# Mutating a nanobody against actin-related protein 2/3 complex subunit 5

The starting design is a nanobody that lies across a largely helical face of its target, actin-related protein 2/3 complex subunit 5 from Triparma. All structures and outcomes here are computed, and none has been tested by experiment.

Target: MSSEEEISAAVNARKGKVAGMLSGDKTSALRVALTDPPVTSKNPDTKAINCNTVGDVITAVGESDIDSVIEKLEMAECDILMKYIYKLLGDTSHSDKSGVMLKWHAKLLKKTGMGSIVRSMTDRKTV

Starting nanobody: EVQLVESGGGVVQPGGSLRLSCVASRITSGMPVMAWYRQTPGNQRDWLATIVKNGDSVYADSVKGRFTVSRDNAKNTVYLQMNSLRPEDTALYYCRDEYDGYWGQGTLVTVSS

This is the structural model for those sequences.
């Protein structure tokens, strides 16, 4: 069981690693951002850092590349990504990017179907 | 308790139109992400459309151009305008609060001659 301090350190390290990857392979950056989501953290600020890290990657992906990135994700990664998209769509500070987030939402649902929604309901883990 | 109530379902002929409503009560989030789904017997629910608080929306290919989602934030209400209805659109229609995970109980749409 990771302490809150360990979770925060991992989230901040991931943010830094992802930031260094954004000029390169964005699929790899996204997969890193989706790793070990801070679901057990009790600190909303820690959770928000990782959510914004995911947001930075998906907004950096060109619209024409979204399908190819999703194709490379494992289903478990798609499920985690869907949770982040809902959180980002619900955040009014990202409302200017809702069009991009909705494109990711629709394309993810084509791949995952209702399975992602059902799985997220049963695990009750919040990102 | 949070409650979502759909209404506006009914029996309509092919080519007809219906407008569904989904009214939310006791929701504190402001319904930042709302969606419509439908379900036929023996099948899982199919996603149709999603709308966010600012009105931006996205549609499943199967309904794009025929269905329009809209919202009235002052009334905590989301709408689904369904045009050019086909027998294949016969289903139980649900709204869902995607942000908090709540479902309505559904409203039945039957498209038959």
């Amino acid at each position: 069981m990771s302490s809150e301090e360990e979770i925060s350190a991992a989230v901040n390290a991931r943010k830094g690693k992802v930031a260094g990857m954004l000029s390169g392979d964005k699929t790899s950056a996204l997969r890193v951002a989706l790793t070990d989501p801070p679901v057990t953290s009790k600190n909303p600020d820690t959770k928000a850092i990782n959510c914004n890290t995911v947001g930075d990657v998906i907004t950096a992906v060109g619209e024409s590349d979204i399908d190819s990135v999703i194709e490379k994700l494992e289903m478990a990664e798609c499920d985690i990504l869907m949770k982040y998209i809902y959180k980002l769509l619900g955040d009014t500070s990202h409302s200017d990017k809702s069009g991009v987030m909705l494109k990711w939402h629709a394309k993810l649902l084509k791949k995952t179907g209702m399975g992602s929604i059902v799985r997220s309901m049963t695990d009750r883990k919040t990102v | 308790e949070v409650q979502l109530v759909e209404s506006g379902g009914g029996v309509v002929q092919p080519g007809g139109s219906l407008r569904l409503s989904c009214v939310a009560s006791r929701i504190t989030s402001g319904m930042p992400v709302m969606a419509w789904y439908r379900q036929t017997p023996g099948n899982q629910r199919d996603w149709l459309a999603t709308i966010v608080k600012n009105g931006d929306s996205v549609y499943a290919d199967s309904v794009k151009g025929r269905f329009t989602v809209s919202r009235d934030n002052a009334k905590n209400t989301v709408y689904l305008q369904m045009n050019s209805l086909r027998p294949e659109d016969t289903a139980l229609y649900y709204c869902r609060d995607e942000y908090d995970g709540y479902w309505g109980q559904g409203t039945l749409v039957t498209v038959s001659s």

Numbering runs sequentially along each chain, without an antibody scheme. The nanobody's binding loops, CDR1 to CDR3, meet the target from Tyr86 to Ala106. Its framework sets Trp47 against the target's His105, Ala106 and Leu109, covers Met114, and pairs Asp61 with Lys110 in a salt bridge.

Every mutation is in the nanobody. Each design is built from and compared with the reference, the best design so far.

## Asparagine 54 to glutamine, serine 57 to isoleucine

What do two larger CDR2 side chains do? The modelled interaction gets weaker. Asn54 hydrogen-bonds to the target's Ser98, whereas the longer glutamine rests on Ser95, perhaps overshooting that partner. Position 57 only grazes the target's Leu102 either way.

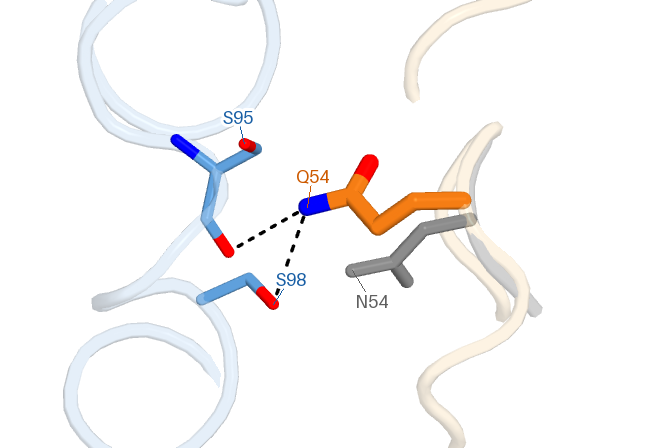
Asparagine 54 to glutamine, with the old side chain gray, the new one orange and target Ser95 and Ser98 blue. Dashes in these pictures mark polar contacts in a single prediction; only those that persist from model to model count as bonds in the text.

## Proline 32 to lysine, lysine 53 to tyrosine

How does this CDR1 and CDR2 pair fare? It comes out ahead in the prediction and becomes the reference. Position 32 still touches the target's Gly90. Lys53 has no stable partner, but tyrosine covers target Gly90, Asp91, Thr92 and Ser95 and hydrogen-bonds to the Asp91 backbone. A flat, polar-tipped ring plausibly suits this loop.

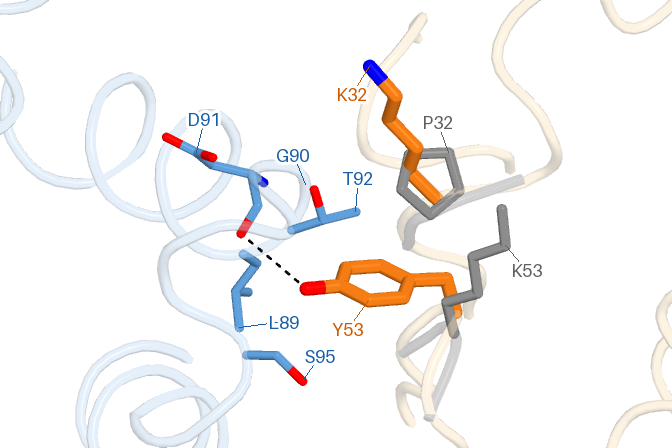
Lysine 53 to tyrosine and proline 32 to lysine, near target Gly90, Asp91, Thr92 and Ser95.

## Lysine 32 to proline, glutamate 98 to aspartate

What if proline returns and a CDR3 acid shortens? The modelled interaction gets much weaker. Both positions keep their target partners, Gly90 and Tyr86 respectively, but Tyr53 loses its hold on target Gly90 and Asp91. Either mutation could be shifting the loops.

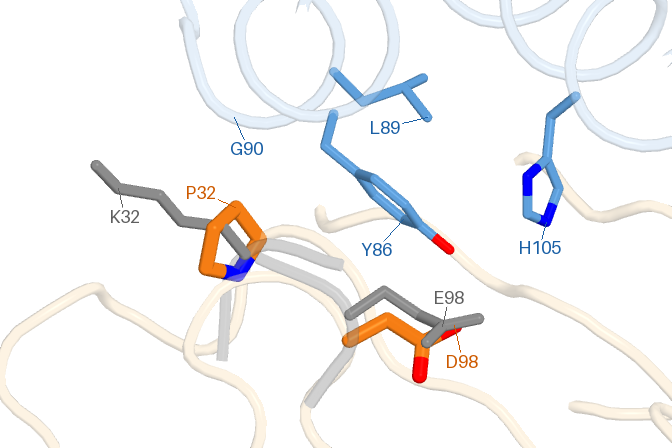
Glutamate 98 to aspartate and lysine 32 to proline, near target Tyr86 and Gly90.

## Valine 52 to isoleucine, tyrosine 53 to histidine

What follows from changing these CDR2 neighbours? Predicted binding holds level, and the reference stays. Ile52 keeps the target's Leu89 but loses Leu102, and Asn54 loses its hydrogen bonds. Histidine covers less of the target loop than tyrosine, though its new bond to the Leu89 backbone may compensate.

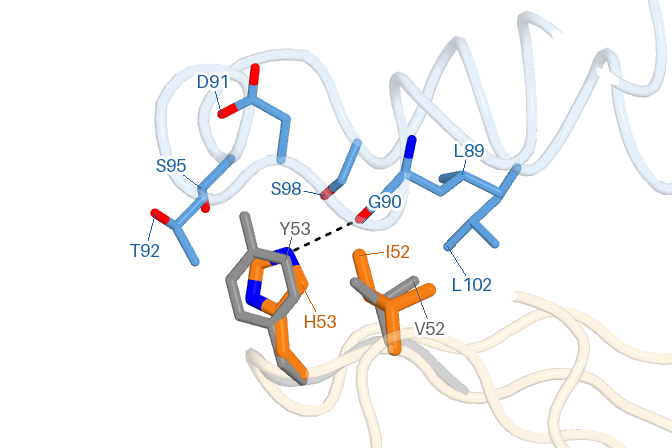
Tyrosine 53 to histidine and valine 52 to isoleucine, near target Leu89, Gly90, Thr92 and Leu102.

## Valine 33 to isoleucine, aspartate 56 to alanine

How about growing a CDR1 residue and trimming one in CDR2? This is predicted to boost binding, and both mutations carry forward. Val33 touches only the target's Leu89, while isoleucine also reaches Tyr86 and Gly90, and Glu98 gains a hydrogen bond to Tyr86. These gains may outweigh losing Asp56's bond to target Ser98.

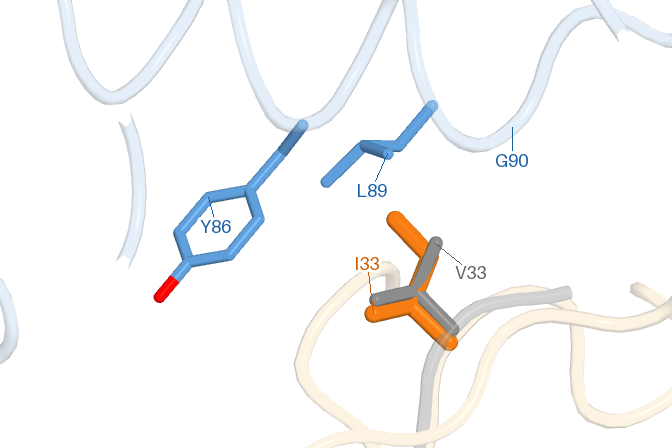
Valine 33 to isoleucine, near target Tyr86, Leu89 and Gly90.

## Threonine 50 to isoleucine, valine 52 to isoleucine

What do two isoleucines bring to CDR2? The design comes out behind in the prediction. Ile50 still lies against the target's Leu102 and His105 but lacks the hydroxyl that bonds to His105, a possible cost. Position 52 trades target Leu102 for Leu89.

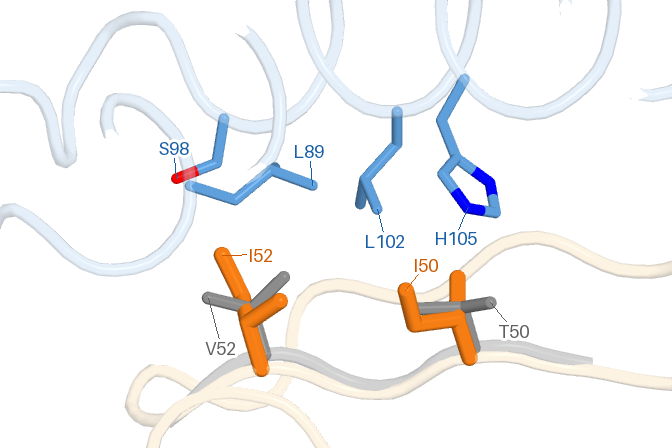
Threonine 50 and valine 52 to isoleucine, near target Leu89, Leu102 and His105.

## Valine 52 to isoleucine, tyrosine 99 to tryptophan

What if Ile52 accompanies a larger CDR3 ring? The modelled interaction is essentially unchanged, and neither mutation is kept. Ile52 again swaps the target's Leu102 for Leu89. Tyr99 touches target Tyr86 and Gly90, and tryptophan retains only Gly90.

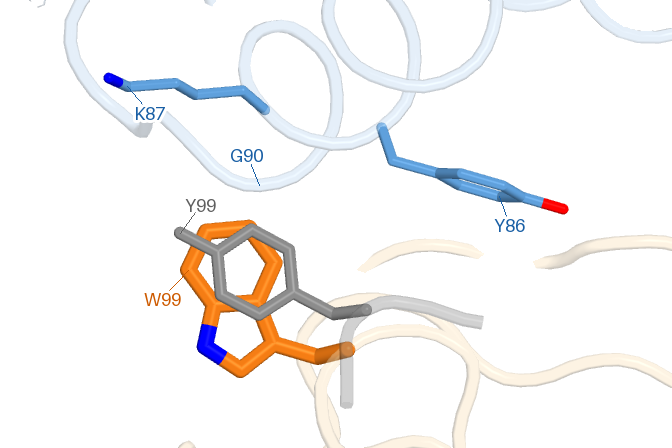
Tyrosine 99 to tryptophan, near target Tyr86, Lys87 and Gly90.

## Valine 58 to glycine, tyrosine 99 to tryptophan

And if that tryptophan comes with a CDR2 glycine? The modelled interaction gets stronger, making this the reference. Trp99 now lies on the target's Lys87 and Gly90. Position 58 largely releases target Leu102, and Thr50 loses His105, so that hydrogen bond is evidently dispensable here. Removing the valine may let the nanobody settle differently.

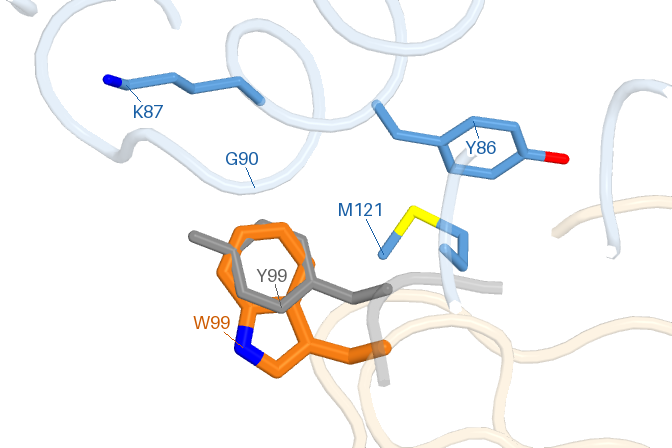
Tyrosine 99 to tryptophan, near target Tyr86, Lys87, Gly90 and Met121.

## Serine 57 to isoleucine, glutamate 98 to asparagine

What happens with a bulkier CDR2 residue and a neutral one in CDR3? The design falls far behind in the prediction. Asn98 touches and hydrogen-bonds to the target's Tyr86 as glutamate does, and position 57 still only skims Leu102. The contacts leave the drop unexplained.

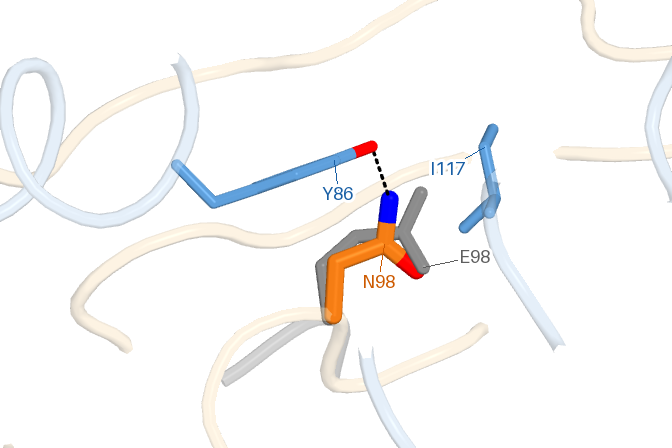
Glutamate 98 to asparagine, near target Tyr86 and Ile117.

## Tyrosine 53 to glycine, glycine 58 to aspartate

How does CDR2 respond to losing a ring and gaining an acid? The pair is predicted to diminish binding sharply. Gly53 abandons the target's Gly90 to Ser95 stretch, and Asn54 loses its bond to Ser98. Asp58 merely brushes the target helix, apparently offering little in return.

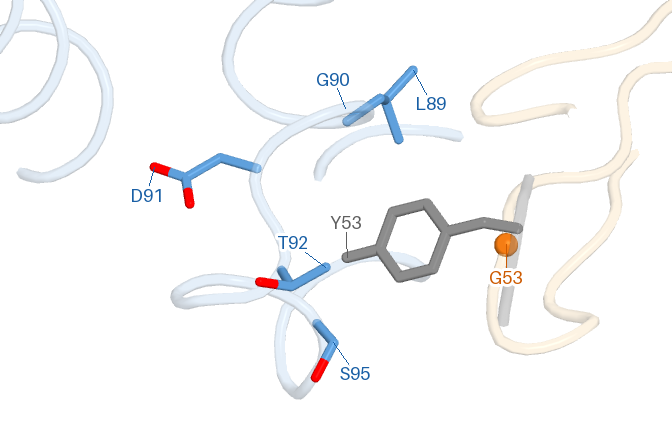
Tyrosine 53 to glycine, near target Gly90, Asp91, Thr92 and Ser95.

## Valine 52 to tyrosine, tyrosine 53 to phenylalanine

What about adjacent aromatic rings in CDR2? The design comes out far behind in the prediction, with no reliable binding position. Tyrosine may be too large for valine's place against target Leu89 and Leu102, and phenylalanine lacks a hydroxyl for bonding to the target loop.

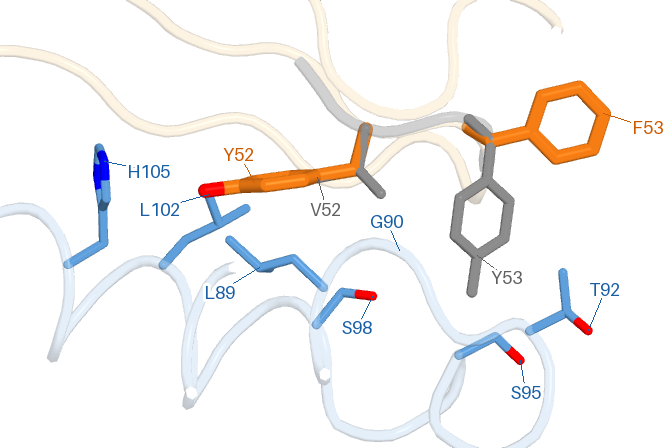
Valine 52 to tyrosine and tyrosine 53 to phenylalanine, laid onto the reference pose near target Leu89, Gly90, Thr92 and Leu102.

## Valine 52 to glycine, glutamate 98 to arginine

What if CDR2 loses a side chain and CDR3 reverses a charge? Predicted binding gets much weaker, and the nanobody's placement is uncertain. Glycine cannot supply valine's packing on the target's leucines, and arginine may fit poorly where glutamate meets Tyr86.

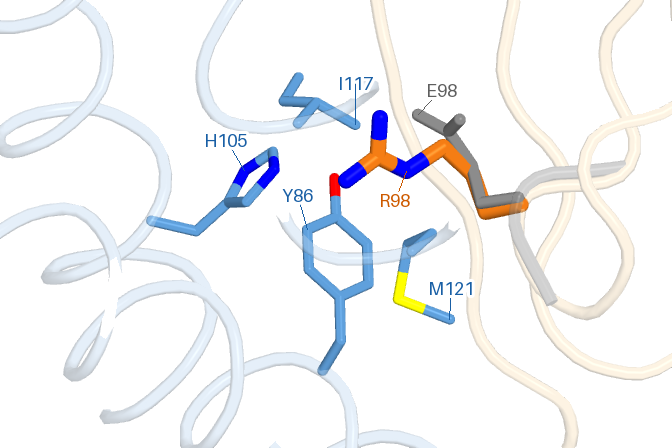
Glutamate 98 to arginine, laid onto the reference pose near target Tyr86, His105, Ile117 and Met121.

## Tyrosine 53 to lysine, arginine 96 to leucine

How does restoring CDR2's lysine combine with a CDR3 leucine? The modelled interaction weakens greatly. Arg96 hardly touches the target, whereas leucine meets Met121, and Trp99 gains target Arg124. These additions seem insufficient to offset Lys53's lack of contact with the target loop.

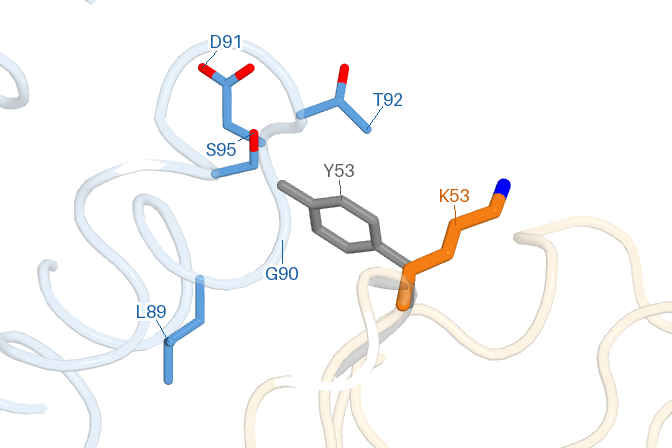
Tyrosine 53 to lysine, near target Gly90, Asp91, Thr92 and Ser95.

## Isoleucine 33 to leucine, tyrosine 53 to glutamine

What do a rebranched CDR1 residue and a CDR2 amide do? They are predicted to diminish binding substantially. Leu33 keeps the target's Tyr86 and Leu89 but loses Gly90, and Gln53 only grazes Thr92. Both uncover Gly90, whose lack of a side chain probably invites close packing.

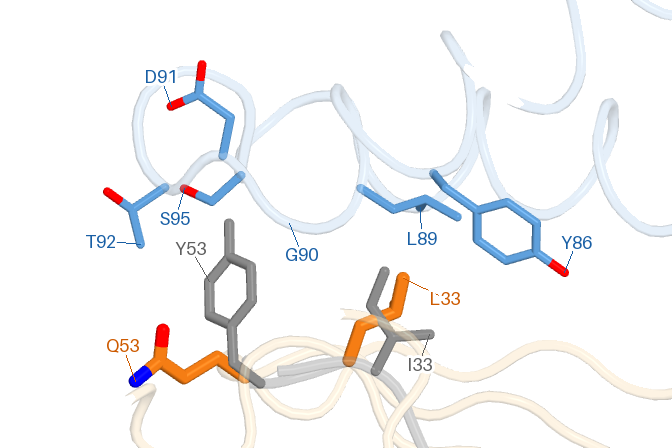
Isoleucine 33 to leucine and tyrosine 53 to glutamine, near target Tyr86, Leu89, Gly90 and Thr92.

## Asparagine 54 to alanine, tryptophan 99 to phenylalanine

What comes of shrinking residues in CDR2 and CDR3? The prediction puts this design far behind. Alanine cannot make Asn54's hydrogen bonds to the target's Ser98 and Ser95 backbone. Phe99 loses tryptophan's packing on target Lys87 and Gly90, so either mutation could contribute.

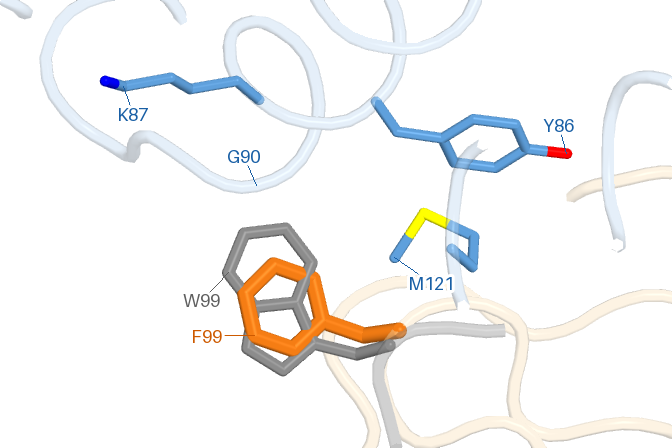
Tryptophan 99 to phenylalanine, near target Tyr86, Lys87, Gly90 and Met121.

## Asparagine 54 to arginine, glycine 58 to arginine

How do two arginines fare in CDR2? The modelled interaction gets far weaker. Arg54 exchanges asparagine's bonds for target Ser93 to Ser95 and a salt bridge with Asp96, while Arg58 meets Leu102, Lys103 and Ala106. However, Ile33 loses target Tyr86 and Val52 loses Leu89, suggesting that the long side chains displace the nanobody.

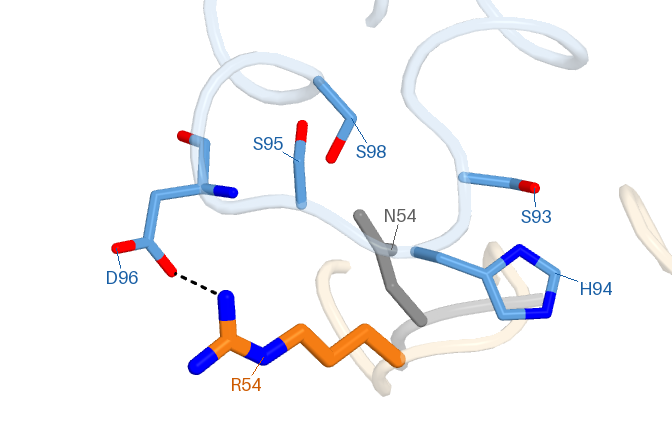
Asparagine 54 to arginine, near target Ser93, His94, Ser95, Asp96 and Ser98.

## Serine 57 to glycine, tryptophan 99 to serine

What about small residues in both CDR2 and CDR3? Predicted binding stays about even, and the reference stands. Position 57 remains peripheral. Ser99 gives up the target's Lys87 and Gly90, and Glu98 loses its bond to Tyr86. The ring thus appears optional, unless Gly57 compensates.

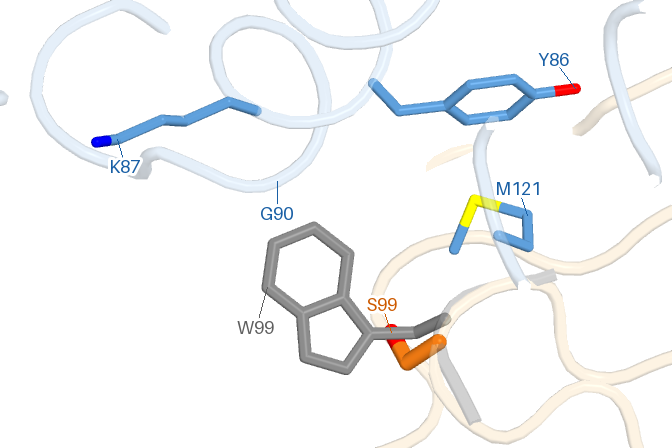
Tryptophan 99 to serine, near target Tyr86, Lys87, Gly90 and Met121.

## Isoleucine 33 to phenylalanine, tyrosine 53 to serine

What if CDR1 gains a ring and CDR2 loses one? The design lands far behind in the prediction, without a dependable pose. Phenylalanine may crowd isoleucine's site at target Tyr86, Leu89 and Gly90, and serine is probably too short to cover the target loop.

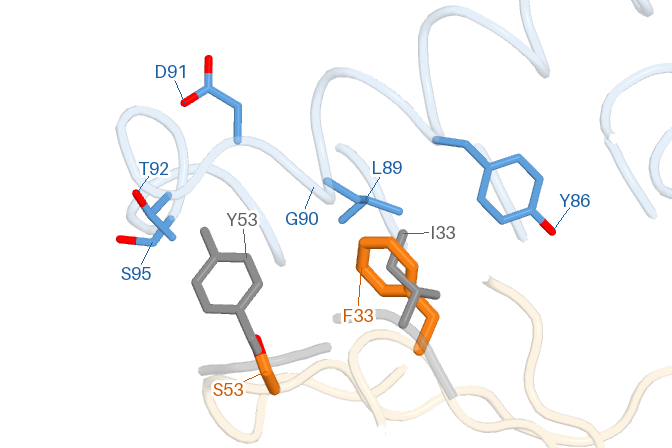
Isoleucine 33 to phenylalanine and tyrosine 53 to serine, laid onto the reference pose near target Tyr86, Leu89, Gly90 and Thr92.

## Tyrosine 53 to lysine, tryptophan 99 to tyrosine

What happens when both positions regain their starting residues? This is predicted to diminish binding greatly. Lys53 again finds no lasting partner, and Tyr99 only skims the target's Tyr86 and Gly90. Since serine is tolerated at 99, losing Tyr53 is the likelier cause.

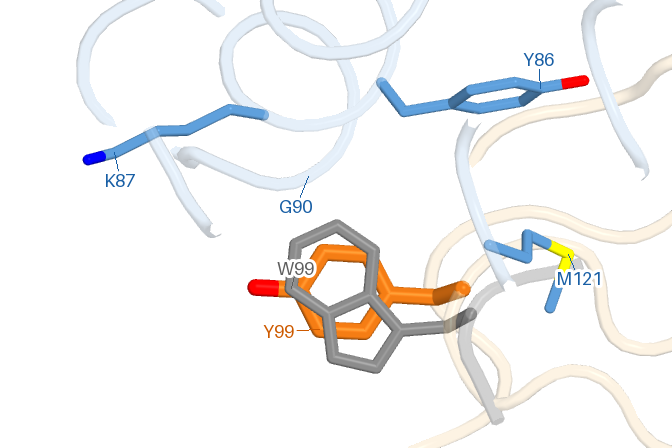
Tryptophan 99 to tyrosine, near target Tyr86, Lys87, Gly90 and Met121.

## The final design and what the target wants

The best design is the one that introduces Gly58 with Trp99, and it also carries Lys32, Ile33, Tyr53 and Ala56. It comes out far ahead of the start in the prediction, with a confidently modelled interface.

Final nanobody: EVQLVESGGGVVQPGGSLRLSCVASRITSGMKIMAWYRQTPGNQRDWLATIVYNGASGYADSVKGRFTVSRDNAKNTVYLQMNSLRPEDTALYYCRDEWDGYWGQGTLVTVSS

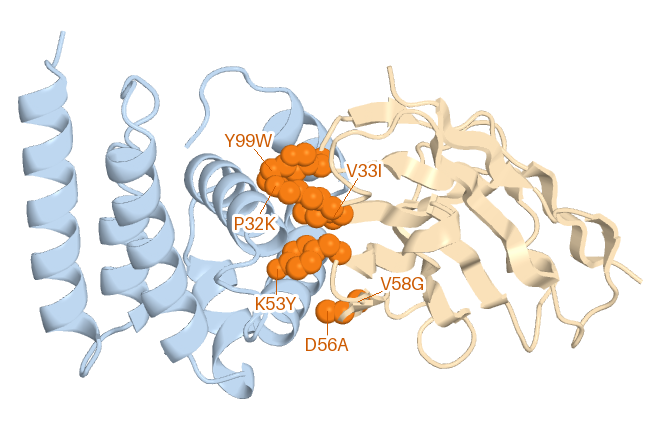
The final complex, with the target pale blue, the nanobody pale orange and side chains differing from the start as orange spheres.

Because mutations come in pairs, individual preferences are inferences. The predictions favor a ring that can hydrogen-bond at nanobody position 53, against the target's Gly90 to Ser95 stretch: tyrosine, or possibly histidine. They also favor medium, branched hydrophobic residues, with Ile33 on target Tyr86, Leu89 and Gly90, and Val52 on Leu89 and Leu102.

The favored polar residues are Asn54, facing target Ser95 and Ser98, and Glu98, facing Tyr86. Small residues suit nanobody positions 56 to 58, and position 99 seems more forgiving. The unmutated framework supplies the rest, with Trp47 on the target's His105 to Leu109 helix, Tyr37 and Trp103 on Met114, and Asp61 paired with Lys110.

The predictions argue against tiny or flexible side chains at 53, aromatic bulk at 33 or 52, charges at 58, and replacing Asn54 or Glu98. Extra contacts appear to help only when the packing around the target's Leu89 and Gly90 survives.